Changing a minibinder against a SunI-like PH domain

A loop tyrosine, following directly on a phenylalanine and a proline, is the most distinctive residue of this site on the sublancin immunity protein SunI-like PH domain-containing protein from an unclassified Bacillus. The site spans both loops and strands.

Target sequence: MTVEIMDNEDFIILKWQLSHIEIPKNDILSIKQDDTYAGDPSATVRLGFPYASTDRLLIETRHDKYLVFTNESPKFLRILQTEVK

Starting binder, a helical minibinder of 93 residues: GKEALEFFLNNVDEIEKIFKKKGASIDEIFEFLAKAGKAIFGDVNKKVAEQWKKMLEETKKEFKKHGAPLEEALEFLKSQAKQMEMIYKRLVQ

Predicted structure:
Amino acid sequence: MTVEIMDNEDFIILKWQLSHIEIPKNDILSIKQDDTYAGDPSATVRLGFPYASTDRLLIETRHDKYLVFTNESPKFLRILQTEVK
Amino acid sequence: GKEALEFFLNNVDEIEKIFKKKGASIDEIFEFLAKAGKAIFGDVNKKVAEQWKKMLEETKKEFKKHGAPLEEALEFLKSQAKQMEMIYKRLVQ
């Protein structure tokens, strides 16, 4: 039960529980790590469980700010940081 | 359906306040969420309603296993408002 990340030519795809989120690659503005347990309170979409994860990634896009709780930040960063504008 | 979703979206903060004031148990919060999912998804897609119920049962087990405090269960409840809206919109277009 973890947040999954994939990509295709046009989108970054995040899957969490029943949610399937497609973020246009051109919409990604920044990626940051967050040291706090609960993460940035300004995040509009929160994916994953804080108690089951070591890392918090804040993905800022043109439309929403996504906070991802994960143990796989290297994989997320590898996929996401090629899309930062 | 949509009326149940809109009720939850518009009232989630008040619902959290009520549960916090009464000192609700993890079971009470998850029972509420299960009923909400049935009301929101049940008349649109029965498979999604059942999948959502199963997801809640698994999540409740994890919360109990780790001794989640009430505040963490309430944050989960609040986070479901946006998640359910996103799922619902995908189901209806």
């Amino acid at each position: 039960m973890t947040v999954e990340i994939m990509d295709n030519e046009d989108f970054i795809i995040l899957k969490w529980q029943l949610s399937h989120i497609e973020i246009p690659k051109n919409d990604i503005l920044s990626i940051k790590q967050d040291d706090t347990y609960a993460g940035d309170p300004s995040a509009t979409v929160r994916l994953g469980f804080p108690y089951a994860s070591t890392d918090r990634l804040l993905i800022e896009t043109r439309h929403d700010k996504y906070l991802v709780f994960t143990n796989e930040s290297p994989k997320f960063l590898r996929i996401l940081q090629t899309e930062v504008k | 359906g949509k009326e149940a979703l809109e009720f939850f979206l518009n009232n989630v903060d008040e619902i959290e306040k009520i549960f916090k004031k009464k000192g609700a148990s993890i079971d009470e919060i998850f029972e509420f969420l299960a009923k909400a999912g049935k009301a929101i998804f049940g008349d649109v897609n029965k498979k999604v309603a059942e999948q959502w119920k199963k997801m809640l049962e698994e999540t409740k087990k994890e919360f109990k296993k780790h001794g989640a405090p009430l505040e963490e269960a309430l944050e989960f409840l609040k986070s479901q408002a946006k998640q359910m809206e996103m799922i619902y919109k995908r189901l209806v277009q």

All structures here were generated by computer, and the effects on binding were predicted from them, not measured. The starting binder could not be placed on the target with confidence. Each mutant was made from, and compared with, the best design up to that point, called the working design.

1. F76E, in the binder's helix 4, was predicted to stabilize the complex greatly and became the working design. The binder now took up a defined position, although Glu76 only grazed the target's Phe49. So light a contact did not explain the gain, and there was no reliable earlier pose for comparison.

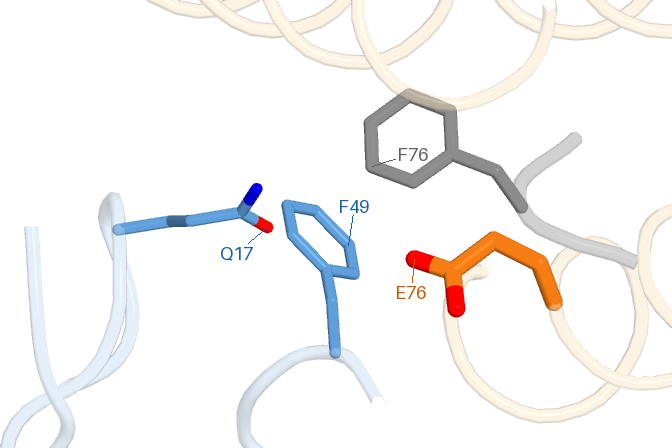
F76E near the target's Gln17 and Phe49, with the old side chain gray, the new one orange and target residues blue. Here and below, any dashes link polar atoms that lie close in one sampled model; the text counts only contacts that most of the models share.

2. Q83M strongly destabilized the predicted complex. Gln83, in helix 4, had rested on the target's Val45 and hydrogen-bonded to Ser19 and the backbone of Arg46. Methionine only brushed these and the nearby Trp16 and Leu47, while the binder's Phe63 left the target's Tyr51. This stretch of strand probably needed a hydrogen-bonding partner, which methionine could not readily supply.

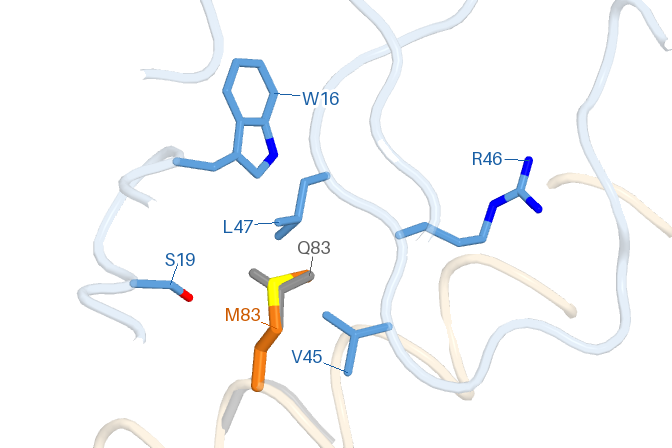
Q83M among the target's Trp16, Ser19, Val45, Arg46 and Leu47.

3. For M86T, the prediction was also a large loss of stability. Met86, further along helix 4, had lain against the target's strand residues Ile21 and Tyr66, and the mutant had no dependable pose. Threonine is short, polar and a poor helix former, so it probably could not replace that long nonpolar side chain.

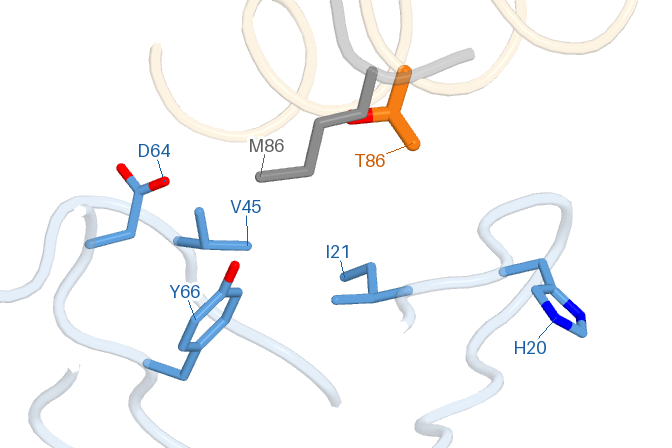
M86T beside the target's His20, Ile21, Val45, Asp64 and Tyr66.

4. Q51E, in helix 3, left predicted stability essentially unchanged and was not kept. Glutamate leaned on the target's loop residue Leu18 as glutamine had. The two are nearly the same shape, and the contact seemed indifferent to the added charge.

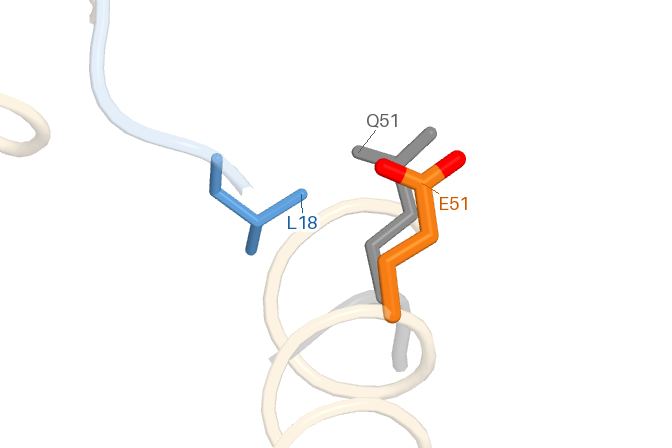
Q51E next to the target's Leu18.

5. E76Y+R90D, both in helix 4, was predicted to destabilize the complex severely. Tyr76 gained a hydrogen bond to the target's Gln17 and sat against Phe49, but Asp90 gave up arginine's contact with His20 and its salt bridge to Glu22. The binder's Glu72 switched its hydrogen bond from Tyr51 to Tyr37, its Glu62 left Phe49, and its Ser79 lost the Arg46 backbone. An acid near the target's Glu22 may have been unfavorable, but neither change was tested alone.

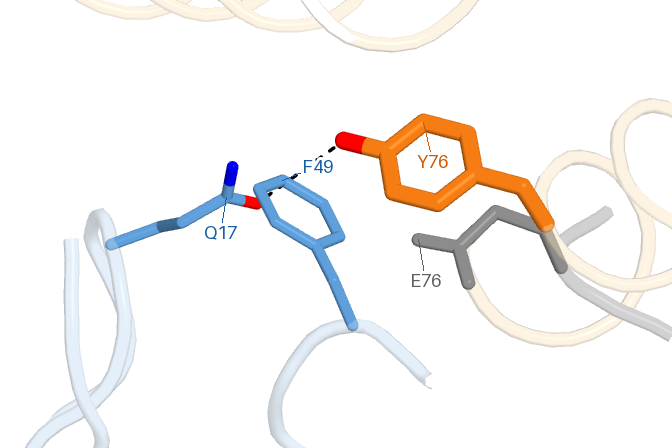
E76Y with the target's Gln17 and Phe49.

6. Combining two helix 3 changes, F63M+H66F, lowered the predicted stability. Phe63 had touched the target's Phe49 and Tyr51, whereas methionine found no lasting partner; Phe66 stayed on Tyr51 as histidine had. New contacts elsewhere, including a salt bridge from the binder's Glu72 to the target's Arg46, did not compensate. Losing the ring at 63 was a plausible cause, though the pair could not be separated.

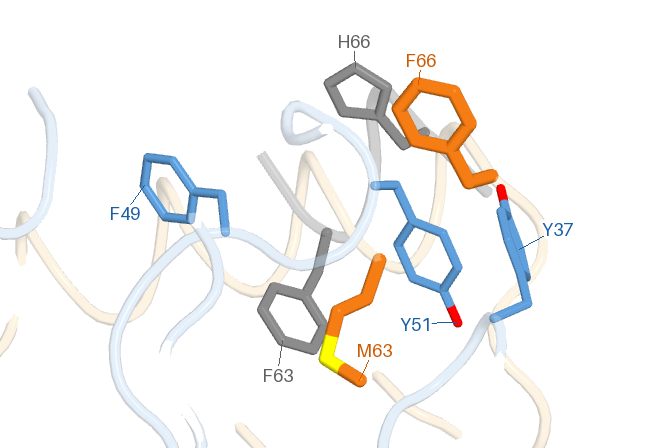
F63M+H66F with the target's Tyr37, Phe49 and Tyr51.

7. E75I, in helix 4, was predicted to destabilize the complex. Glutamate had lain along the target's Arg46, and isoleucine reached Pro41 as well. Other contacts shifted, however: the binder's Phe63 moved from Phe49 to Pro50, its Gln80 lost a hydrogen bond to Gln17, and its Gln83 came off Val45. These losses may have outweighed the added packing.

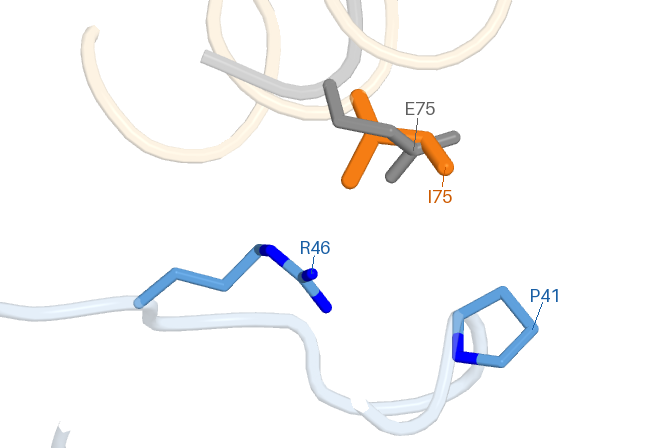
E75I against the target's Pro41 and Arg46.

8. At the same position, E75L stabilized the modelled complex and was carried forward. Leucine touched the target's Pro41 and Arg46 just as isoleucine had, but elsewhere the binder's Glu72 merely exchanged packing on Tyr51 for Ala38. A nonpolar side chain can suit a proline ring and the aliphatic stem of arginine. Leucine, branching further from the backbone and more comfortable in a helix, probably fitted with less disturbance than isoleucine.

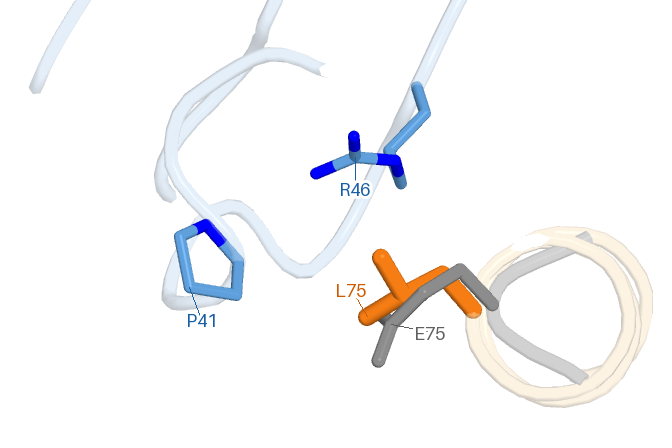
E75L against the target's Pro41 and Arg46.

9. With A49F+W52R, in helix 3, predicted stability fell. Binder position 49 made no persistent target contact as either residue. Trp52 had packed against the target's Leu18, which arginine scarcely reached, and the binder's Phe63 again slid from Phe49 to Pro50. A charged chain was probably a poor partner for leucine, but an indirect effect of A49F could not be excluded.

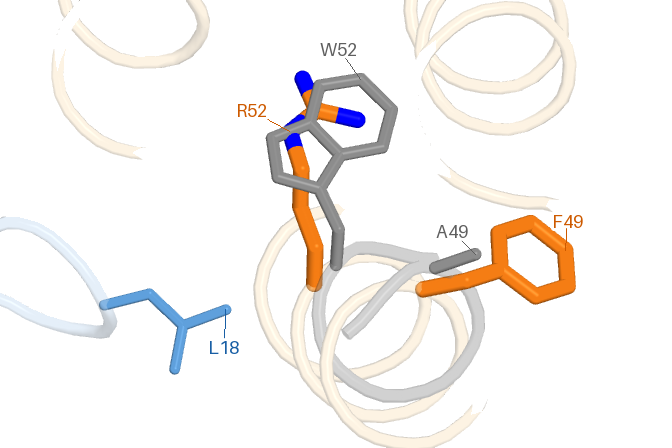
A49F+W52R in the region of the target's Leu18.

10. Q83K+R90K, in helix 4, was predicted to stabilize the complex and became the working design. Lys83 kept the contact with the target's Val45 and the hydrogen bond to the Arg46 backbone, giving up the one to Ser19. Arg90 had by then only rested on His20, whereas Lys90 hydrogen-bonded to its backbone. The binder's Met86 regained Tyr66 and its Glu72 returned from Ala38 to Tyr51, which its Phe63 left. Lysine's amine suits backbone carbonyls, but the gain could not be assigned to either change.

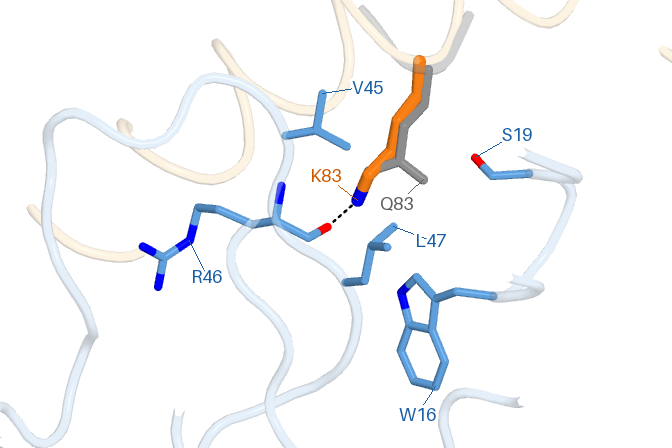
Q83K among the target's Trp16, Ser19, Val45, Arg46 and Leu47.

11. A large predicted destabilization followed from S79D+K83V. Ser79, also in helix 4, and Lys83 had each hydrogen-bonded to the backbone of the target's Arg46, and the mutant could not be positioned reliably. Neither aspartate nor valine normally donates a side-chain hydrogen bond, so the pair probably removed the binder's hold on this strand.

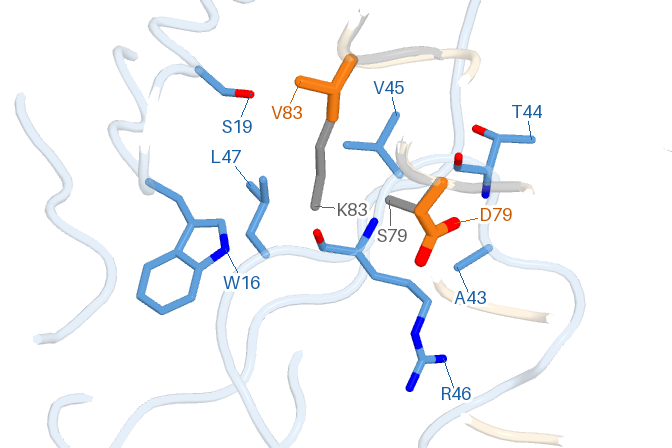
S79D+K83V laid onto the earlier design's pose, with the target's Trp16, Ser19 and Ala43 through Leu47.

12. A68M, in the binder loop between helices 3 and 4, was predicted to destabilize the complex sharply. Alanine had just skimmed the target's Tyr51, while methionine pressed against both Pro50 and Tyr51. The binder's Glu72 lost its hydrogen bond and packing with Tyr51 and formed a salt bridge with Arg46, and its Glu62 bonded to the tyrosine instead. The extra bulk apparently disrupted a better arrangement around that ring.

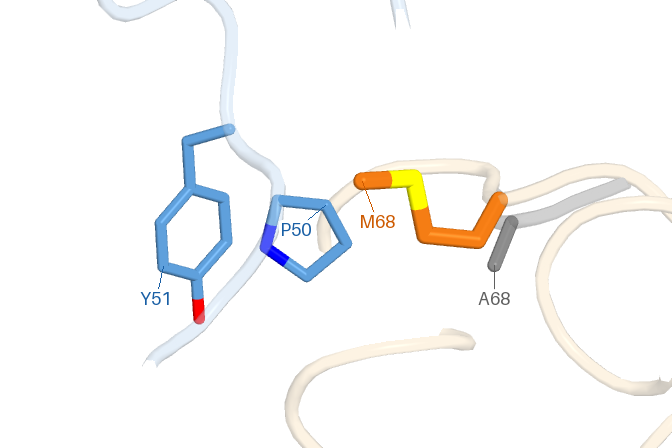
A68M beside the target's Pro50 and Tyr51.

13. E72F, in helix 4, cost a great deal of predicted stability. Glutamate had both hydrogen-bonded to the target's Tyr51 and rested against it. Phenylalanine spread over Tyr37, Ala38, Pro50 and Tyr51 but could not make that bond. Broader nonpolar contact seemed a poor exchange for the carboxylate.

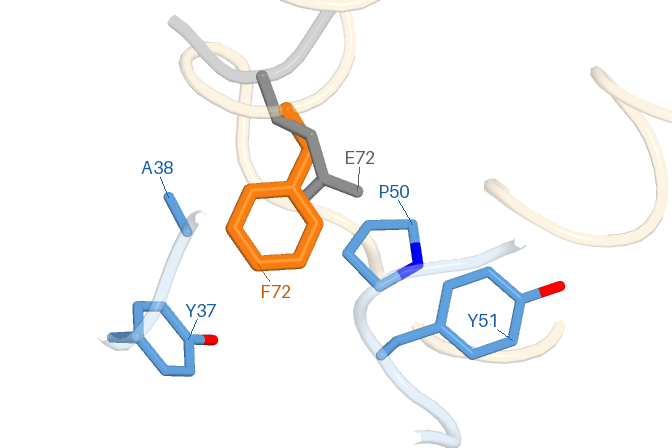
E72F among the target's Tyr37, Ala38, Pro50 and Tyr51.

14. The helix 3 change M55L destabilized the computed complex. Methionine had lain against the target's Gln17; leucine kept that contact and added Leu18. The contacts did not account for the loss, although a branched side chain may have fitted this loop less easily than a flexible one.

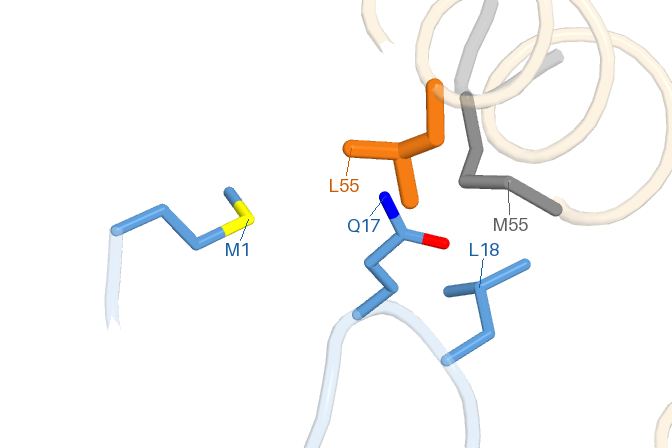
M55L near the target's Met1, Gln17 and Leu18.

15. K83E was predicted to be strongly destabilizing. Glutamate still touched the target's Val45 and restored a hydrogen bond to Ser19, but lost lysine's bond to the Arg46 backbone. Glutamine and lysine can both donate to a backbone carbonyl, while glutamate, methionine and valine cannot. That distinction fitted every variant at binder position 83.

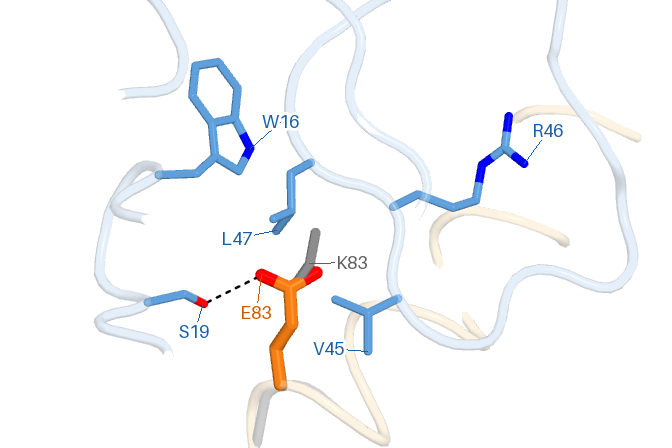
K83E among the target's Trp16, Ser19, Val45, Arg46 and Leu47.

16. S79Q, too, greatly reduced predicted stability. Glutamine kept serine's contacts with the target's Arg46, added a hydrogen bond to the Thr44 backbone and reached Val45. Meanwhile the binder's Glu62 came off Phe49, its Leu75 off Pro41 and its Lys83 off Val45. The longer side chain probably wedged the helix out of place, suggesting that size mattered here as well as hydrogen bonding.

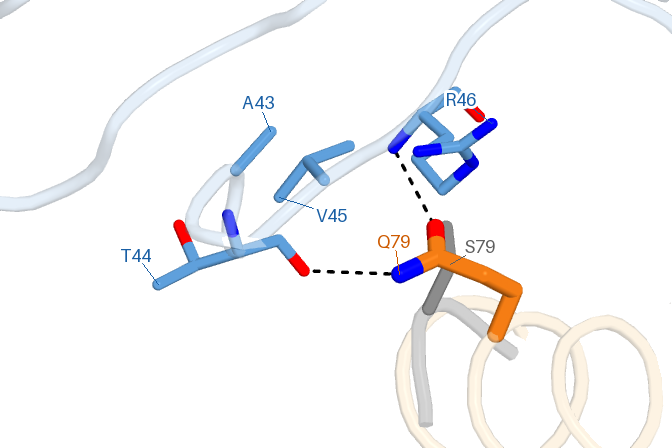
S79Q along the target's Ala43, Thr44, Val45 and Arg46.

17. M55F was predicted to destabilize the complex. Phenylalanine extended methionine's contact with the target's Gln17 to Met1 and Leu18. As with leucine, touching more of the target did not help, and the contacts gave no clear reason. Methionine's slender, adaptable chain may simply have fitted best.

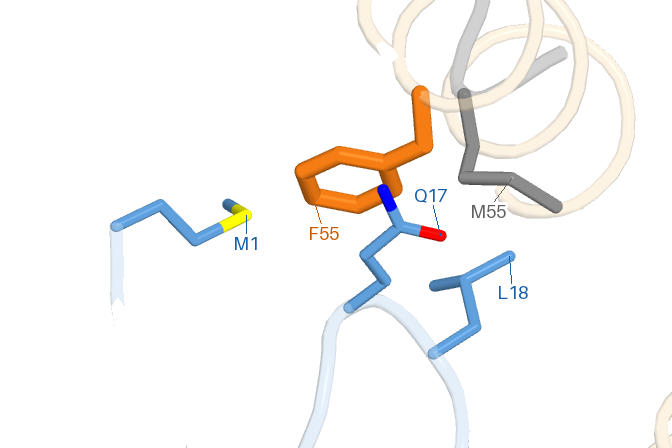
M55F near the target's Met1, Gln17 and Leu18.

18. W52F made no appreciable difference to predicted stability and was set aside. Phenylalanine covered the target's Leu18 as tryptophan had, although the binder's Glu72 no longer packed against Tyr51, nor its Met86 against Tyr66. The smaller aromatic ring appeared sufficient.

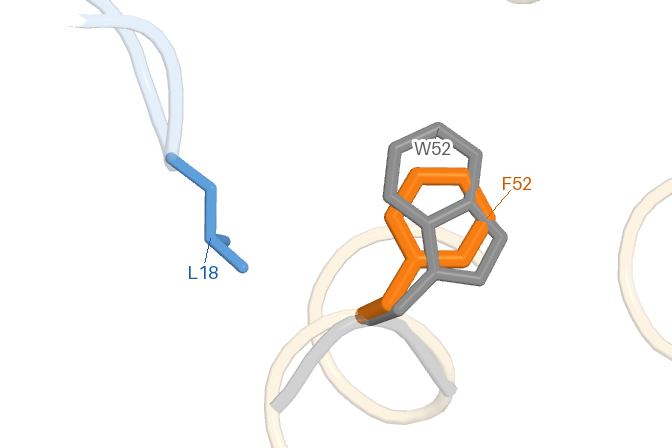
W52F next to the target's Leu18.

19. E72H destabilized the predicted complex, though less than phenylalanine had. Histidine preserved the hydrogen bond to the target's Tyr51 but packed against Pro50 instead of the tyrosine, and the binder's Met86 lost Tyr66. Keeping the bond may have softened the loss, while glutamate's charge or shape still seemed preferable.

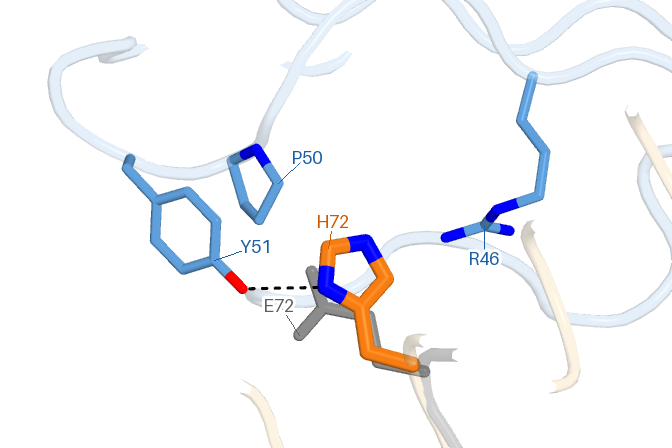
E72H with the target's Arg46, Pro50 and Tyr51.

The best design overall was mutant 10, carrying E75L+F76E+Q83K+R90K. It was predicted to form a far more stable complex than the starting binder, with a confidently modelled interface.

Final binder: GKEALEFFLNNVDEIEKIFKKKGASIDEIFEFLAKAGKAIFGDVNKKVAEQWKKMLEETKKEFKKHGAPLEEALLELKSQAKKMEMIYKKLVQ

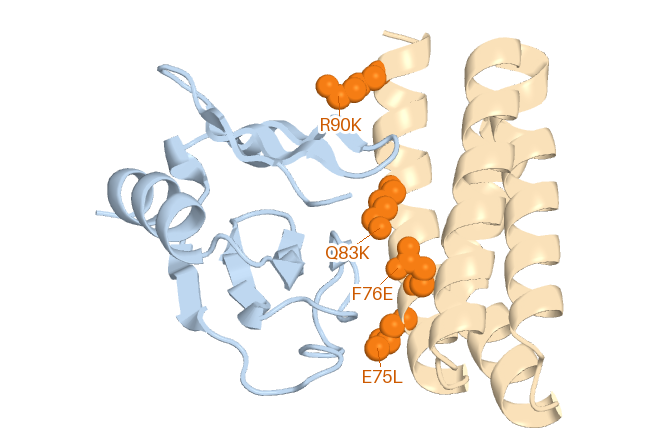
The final complex, with the target pale blue, the binder pale orange and side chains that differ from the start as orange spheres.

On the target's strands, the predictions favored hydrogen-bond donors in helix 4: a small serine at binder position 79 and a long lysine or glutamine at 83, both directed at the Arg46 backbone. They also favored leucine at 75 against Pro41 and Arg46, and methionine at 86 against Ile21 and Tyr66. In the final model, the binder's Lys90 bonded to the His20 backbone and its Lys82 formed a salt bridge with Asp64, though neither was tested alone. Glutamate was much preferred to phenylalanine at 76, despite little direct contact.

On the target's loops, the predictions favored glutamate at binder position 72 for Tyr51, a small residue at 68, methionine at 55 against Gln17, and an aromatic ring at 52 over Leu18; position 51 accepted glutamine or glutamate. The binder's Thr59, Glu62 and Phe63 gathered around Phe49, with Thr59 also bonding to Gln17, while its His66 met Tyr51 and its Ile87 met Leu18.

The predictions argued against losing the donor at binder position 83, enlarging 68 or 79, putting isoleucine at 75 or threonine at 86, and using rings at 55 or 72. Preserving the existing fit was generally favored over touching more of the target.